# Fitting a nanobody to a Flavobacterium receiver domain

The surface this nanobody covers is mostly helical, with methionine and phenylalanine side chains lying among charged residues and loops along the edge. It belongs to a response regulator receiver domain-containing protein from Flavobacterium.

Target sequence: MKNIYFADDDPDDREIFAEIFYEMFPLAGLRLFENGKALMEALSVKPDPLPDLILLDLQMPLKDGFECLKEIRSCSEDIKDIRVIIFSTSGNPRTMERAFGMGADFYAVKPVSYSDLKFLIRRVMEIDWKDPHAGHGFLLS

Starting nanobody: QLQLVESGGGLVQAGGSMRLSCAASRNIEYARLGWHRQAPGKQRELVAKINEVSTDYADSVKGRFTISRDNTKNTVYLQMNSLKVEDTAVYYCAASVYYLIDPYWGQGTQVTVSS

In silico complex, binder last:
């Protein structure tokens, strides 16, 4: 059973993601955070279990996604190895390059349509973290 | 294309130290960099890796090896201390970039640790 953290400051993005996620994966766990500070506070208590995956928006108040990524990767071995997918409206190559260099596992550009978002969520949940290199580039499409 | 050239290998006595260098042909600030090694008859294995925010090491080298980088020289280093005969291998520099699946590799440098 997968346990997912999703941090995003847009309430519409959180709502539609959660709607699709629960419909497709009713037995999986999902925890939503409205900003990076709330996410990092939740991680600082070393929850048991830790999330299997963090979906992380870049532009958030109080603590942005790059700040969160840096802190996660600077933590103790348990937290520093949590899988992180950047989930952002930005398709800028410079932004993707920076996320890669800071240790994100994948980068996803937020789709504009419901059906594309549903497909992306399925693809994310189907990643085989034992063998992610099976033709998968850094950018999830 | 990114080219990687390793240097600094050679023969060293057990217990000794050696520093490997890997010069990159262009900027490596946002690349993921690493050292791998391949002993005779063995598969290539990760030794150390470094990105913008963290380093990580194989258990067999923790406390003995240090990876570092100098972005102004486009160079990544492997400082190897307390060398053991088991560290004998060809050492390869690797660099990964976000737009390619496979990393760039250097040609390797031989490290031989004598007892």
């Amino acid at each position: 059973m997968k346990n997912i953290y999703f941090a995003d400051d847009d309430p519409d993005d959180r709502e539609i993601f959660a709607e699709i996620f629960y419909e497709m994966f009713p037995l999986a766990g999902l925890r939503l955070f409205e900003n990076g500070k709330a996410l990092m506070e939740a991680l600082s208590v070393k929850p048991d279990p830790l999330p299997d995956l963090i979906l992380l928006d870049l532009q958030m108040p109080l603590k942005d996604g790059f700040e969160c990524l840096k802190e996660i990767r600077s933590c103790s071995e348990d937290i520093k190895d949590i899988r992180v997918i950047i989930f952002s409206t930005s398709g800028n190559p410079r932004t993707m390059e920076r996320a890669f260099g800071m240790g994100a596992d994948f980068y996803a550009v937020k789709p504009v349509s419901y059906s594309d978002l549903k497909f992306l969520i399925r693809r994310v949940m189907e990643i085989d973290w034992k063998d992610p290199h099976a033709g998968h580039g850094f950018l999830l499409s | 294309q990114l080219q990687l050239v390793e240097s600094g290998g050679g023969l060293v006595q057990a217990g000794g130290s050696m520093r490997l260098s890997c010069a990159a042909s262009r900027n490596i600030e946002y690349a993921r960099l690493g050292w791998h090694r391949q002993a005779p008859g063995k598969q290539r294995e990760l030794v150390a890796k470094i990105n913008e925010v963290s380093t990580d090491y194989a258990d067999s080298v923790k406390g003995r090896f240090t990876i570092s980088r100098d972005n102004t020289k486009n160079t990544v280093y492997l400082q190897m201390n307390s060398l053991k005969v088991e560290d004998t291998a060809v050492y390869y520099c690797a660099a990964s970039v976000y737009y390619l699946i496979d990393p760039y590799w250097g040609q390797g440098t031989q490290v031989t640790v004598s007892s």

Every structure and binding outcome here comes from computation, not experiment. Numbering runs sequentially along each chain, without an antibody scheme.

At the start, the binder's CDR1 loop sets Y30 against target R94, E97 and R98. CDR2 covers target G101 and M102, while Y98 in CDR3 rests on target M96, E97, F100 and F138. All mutations are in the binder, and each mutant is compared with the baseline, the best design so far.

## 1. Positions 30, 56 and 98

How do Y to F at position 30, D to Y at 56 and Y to S at 98 alter recognition? Predicted recognition worsens sharply.

No reliable pose emerges. Losing Y30's hydrogen bond to target R94 or the broad packing of Y98 could matter, but the mutations cannot be separated.

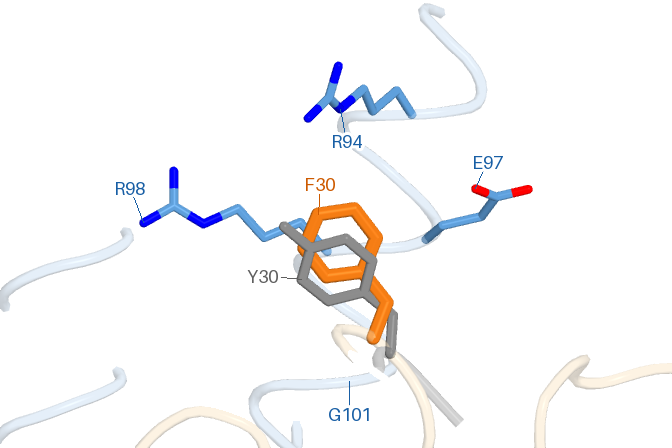
Y to F at position 30 near target R94, E97 and R98, with the old side chain gray, the new one orange and target residues blue. Here and below, any dashes link polar atoms that lie close in one sampled model; the discussion ignores those that don't recur across predictions.

## 2. Positions 53, 98 and 101

Only improvements are kept, so do V to R at position 53, Y to E at 98 and I to Y at 101 qualify? They don't; predicted binding falls steeply.

The binder cannot be placed with confidence. Charge may contribute: arginine replaces a valine beside target K70 and R73, and glutamate replaces a ring beside target E97.

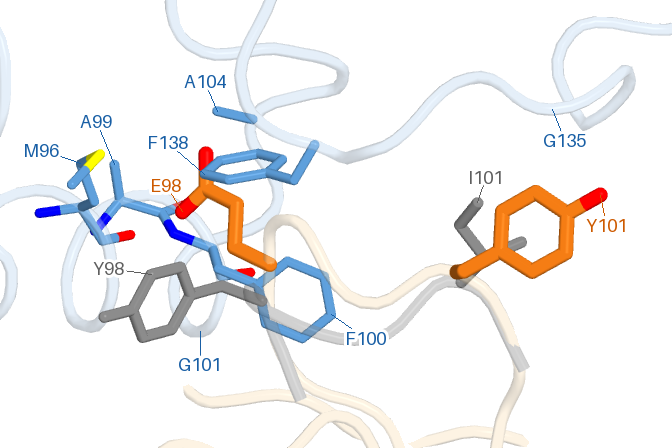
Y to E at position 98 and I to Y at 101, overlaid on the baseline pose near target M96, F100 and F138.

## 3. Position 54

Does S to E at position 54 strengthen the binder's hold? No, modelled binding weakens.

Serine only grazes target R73, whereas glutamate forms a salt bridge with target K80. That looks favorable, so the contacts don't explain the loss.

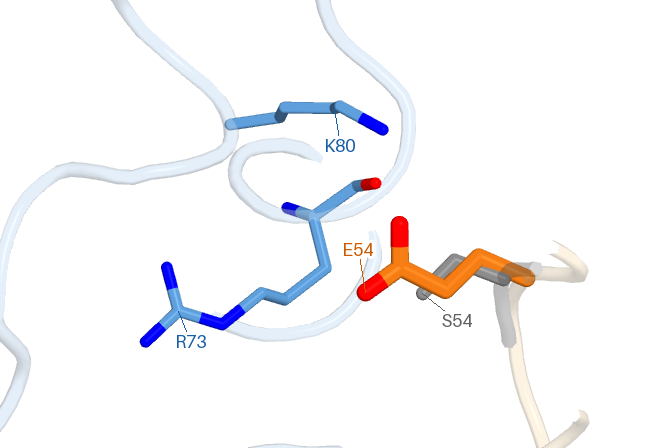
S to E at position 54, with target R73 and K80.

## 4. Positions 30, 97 and 101

What do Y to R at position 30, V to I at 97 and I to V at 101 do to recognition? It is predicted to get much worse.

In the baseline, Y30 hydrogen-bonds to target R94, V97 brushes target F100, and I101 meets target G135 and H136. Without a trustworthy pose for the mutant, the cause stays open.

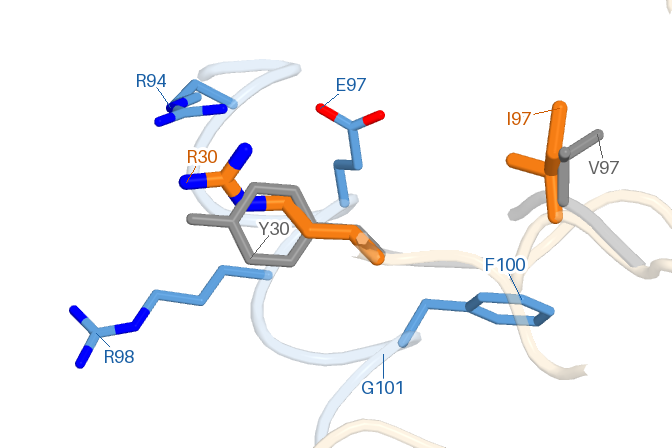
Y to R at position 30 and V to I at 97, overlaid on the baseline pose near target R94, R98 and F100.

## 5. Position 53

Does V to Q at position 53 earn a place? It doesn't; expected binding drops heavily.

Valine nestles against target K70, R73 and M102, and this mutation alone leaves no dependable pose. The spot probably prefers a compact, nonpolar side chain to a longer, polar one.

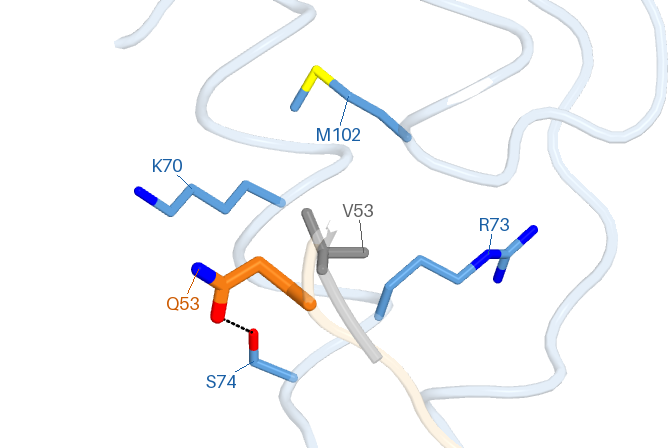
V to Q at position 53, with target K70, R73, S74 and M102.

## 6. Positions 30, 51 and 96

Do Y to L at position 30, N to R at 51 and S to N at 96 tighten the grip? No, computed binding is far weaker.

Again the pose is unresolved. N51 lies against target G101 and S96 against target F100, so larger replacements may crowd them, though losing Y30's ring could also hurt.

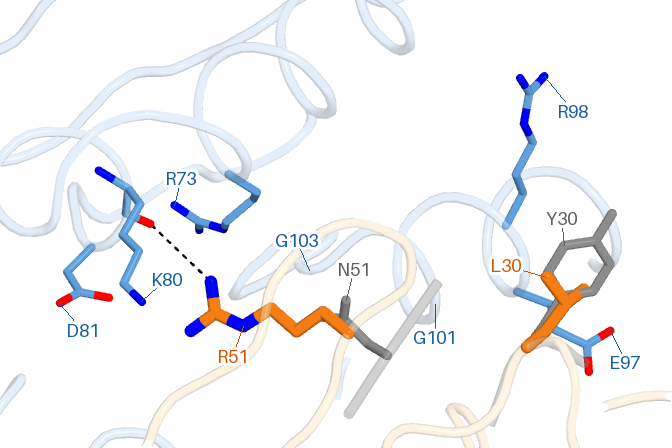
Y to L at position 30 and N to R at 51, with target R73, E97, R98 and G101.

## 7. Positions 97, 98 and 100

How does recognition respond to V to T at position 97, Y to W at 98 and L to R at 100? It improves in the model, and all three enter the baseline.

Tryptophan keeps tyrosine's partners and also reaches target P93. Binder T97 still only skims target F100, and binder position 100 still makes no lasting contact. Binder I101 trades target H136 for F100, H133 and F138, while S96 loosens against target F100. The larger ring may help, but its effect isn't isolated.

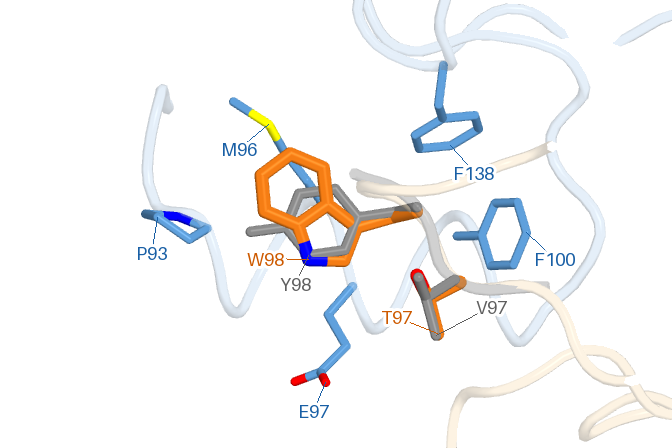
Y to W at position 98 and V to T at 97, with target P93, M96, F100 and F138.

## 8. Position 30

Does Y to R at position 30 make the cut? It doesn't; predicted binding is about flat.

Like tyrosine, arginine lies along target E97 and R98. Attraction to the glutamate may offset repulsion from the nearby arginine.

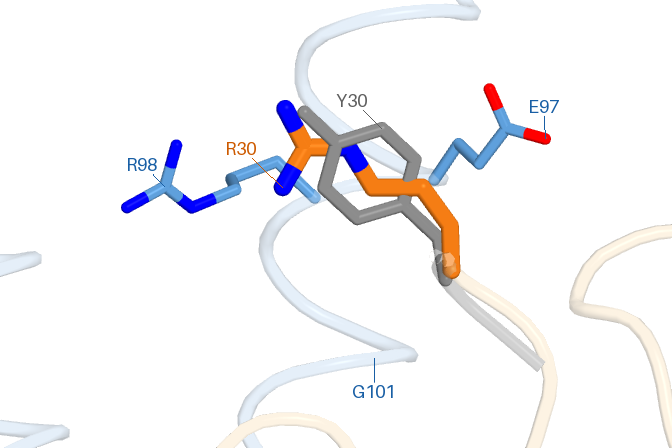
Y to R at position 30, with target E97, R98 and G101.

## 9. Positions 52, 53 and 101

Do E to T at position 52, V to D at 53 and I to Y at 101 strengthen binding? No, it is predicted to weaken greatly.

T52 keeps the backbone hydrogen bond to target G101 but loses target M102. D53 gives up valine's packing and hardly reaches target K70, while Y101 retains only target H133. Uncovering the methionine is a plausible cost, consistent with mutant 5.

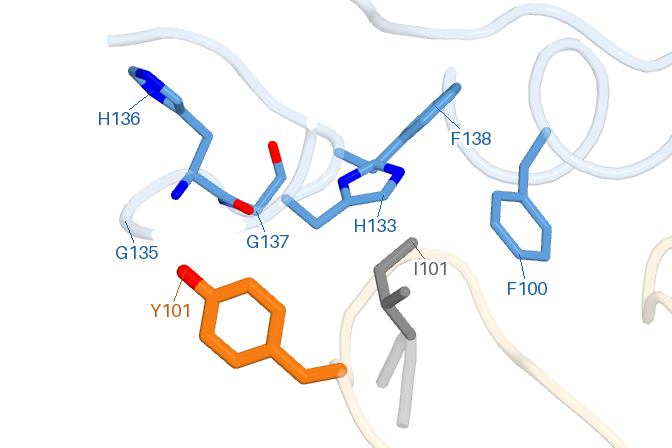
I to Y at position 101, with target F100, H133 and F138.

## 10. Positions 30 and 96

How do Y to K at position 30 and S to Y at 96 affect recognition? Modelled recognition worsens.

Lysine keeps target E97 but loses R98. Y96 presses on target F100, which serine scarcely met, yet binder I101 loses target F100, H133 and F138. Either mutation could be responsible.

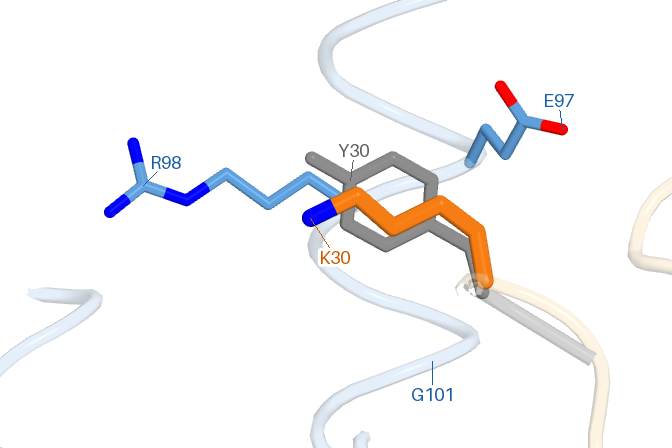
Y to K at position 30, with target E97, R98 and G101.

## 11. Position 52

Is E to V at position 52 worth keeping? It is; predicted binding rises, and valine joins the baseline.

The backbone hydrogen bond to target G101 survives, and valine now sits against that glycine as well as target M102. Binder Y30 also reaches the glycine. A nonpolar side chain probably suits this uncharged patch better than a carboxylate.

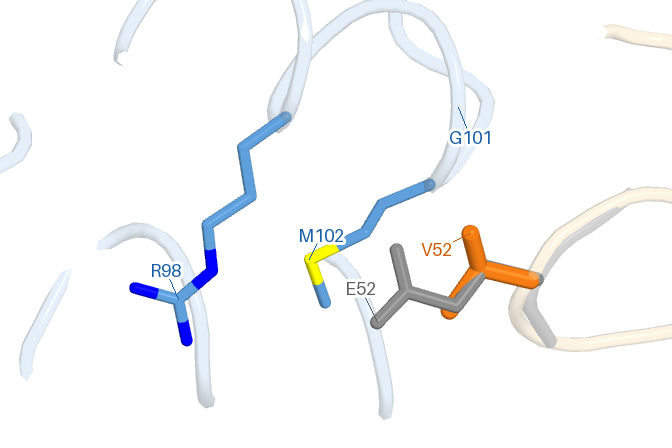
E to V at position 52, with target R98, G101 and M102.

## 12. Position 30

Does Y to W at position 30 firm up the hold? No, computed binding stays roughly level, so tyrosine remains.

Both rings cover target E97, R98 and G101, and the extra bulk finds no new partner.

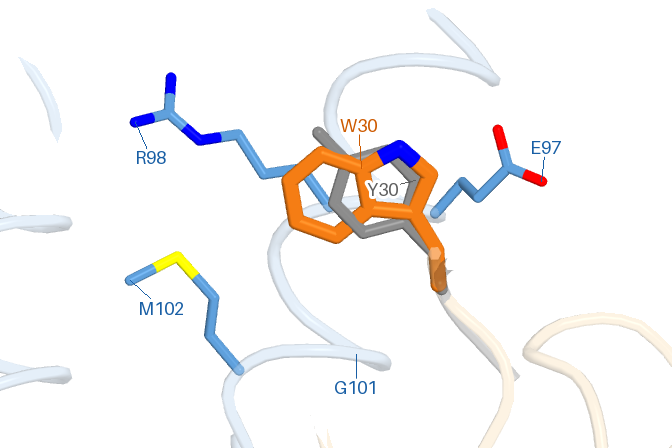
Y to W at position 30, with target E97, R98, G101 and M102.

## 13. Position 54

How does S to E at position 54 alter recognition on the current baseline? Predicted recognition improves, and the mutation is kept.

Glutamate now lies against target R73, which serine only grazed, instead of bridging to target K80 as in mutant 3. Removing the binder's nearby E52 may have made a new negative charge more welcome, though CDR3 has also changed since then.

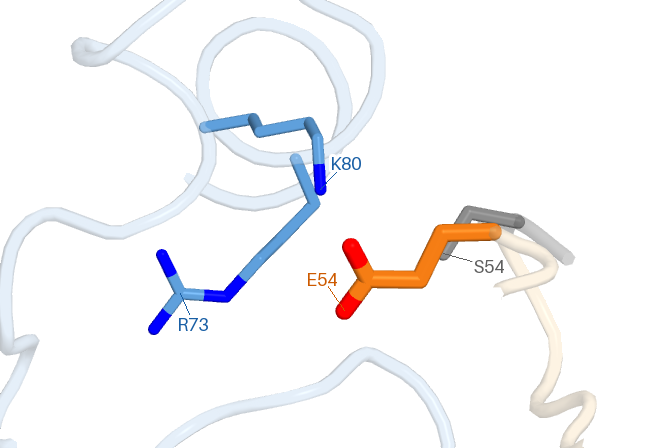
S to E at position 54, with target R73 and K80.

## 14. Position 98

Does W to I at position 98 qualify as an improvement? It doesn't; expected binding hardly moves, and tryptophan stays.

Isoleucine loses target P93 but keeps M96, E97, F100 and F138, and binder Y99 gains a hydrogen bond to target E97. A ring seems optional here, although that bond may be compensating.

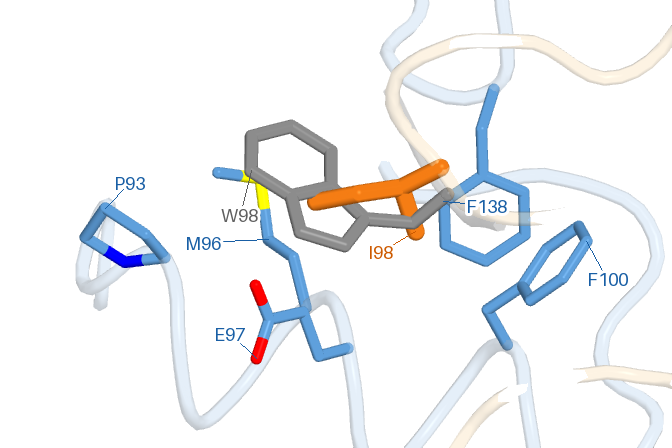
W to I at position 98, with target P93, M96, F100 and F138.

## 15. Positions 52 and 98

Do V to M at position 52 and W to E at 98 strengthen the hold? No, predicted binding gets weaker.

Methionine keeps valine's contacts and adds target R98. Glutamate loses target P93 and puts a charge against a largely hydrophobic patch beside target E97. That seems the likelier cost, but neither mutation is tested alone.

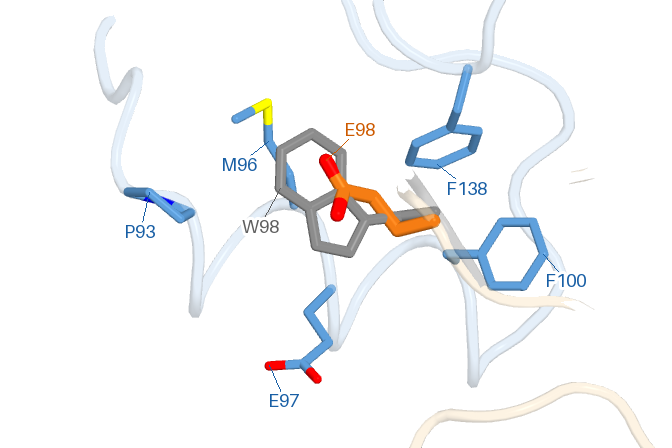
W to E at position 98, with target M96, E97, F100 and F138.

## 16. Positions 97 and 99

How do T to M at position 97 and Y to N at 99 change recognition? It is predicted to improve, and both are carried forward.

Methionine skims target E97 as well as the F100 that threonine skimmed, and position 99 has no steady contact before or after. Binder S96 settles back against target F100, but the contacts offer little explanation.

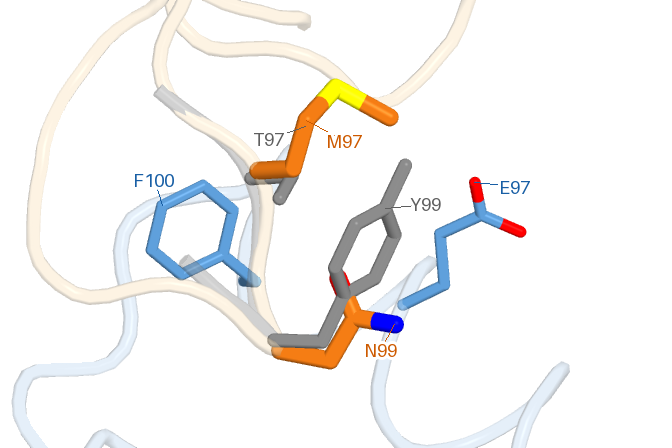
T to M at position 97 and Y to N at 99, with target E97 and F100.

## What this target wants

Mutant 16 is the best overall, with a confidently modelled interface and far better predicted binding than the start. It carries V52, E54, M97, W98, N99 and R100.

Final nanobody: QLQLVESGGGLVQAGGSMRLSCAASRNIEYARLGWHRQAPGKQRELVAKINVVETDYADSVKGRFTISRDNTKNTVYLQMNSLKVEDTAVYYCAASMWNRIDPYWGQGTQVTVSS

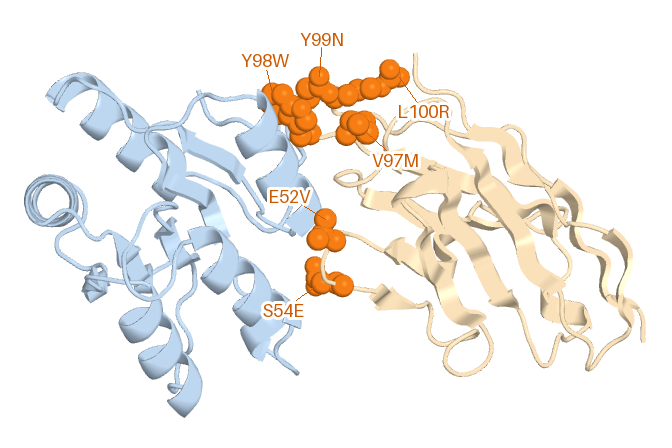
The final complex, with the target pale blue, the binder pale orange and side chains that differ from the start as orange spheres.

The predictions favor compact, nonpolar side chains at binder positions 52 and 53, covering target M102, and a hydrophobic tryptophan or isoleucine at 98, over target M96, F100 and F138. Hydrogen bonds to the target's backbone accompany this packing: binder V52 bonds to G101, and binder R32, never mutated, to F100 and A104.

Binder position 30 is more tolerant, accepting tyrosine, tryptophan or arginine. Glutamate at 54 is favored only in the later background, where it lies against target R73.

The models argue against polar or charged residues at 53. Less certainly, since these came with other mutations, they also disfavor serine or glutamate at 98 and larger side chains at 51 and 96.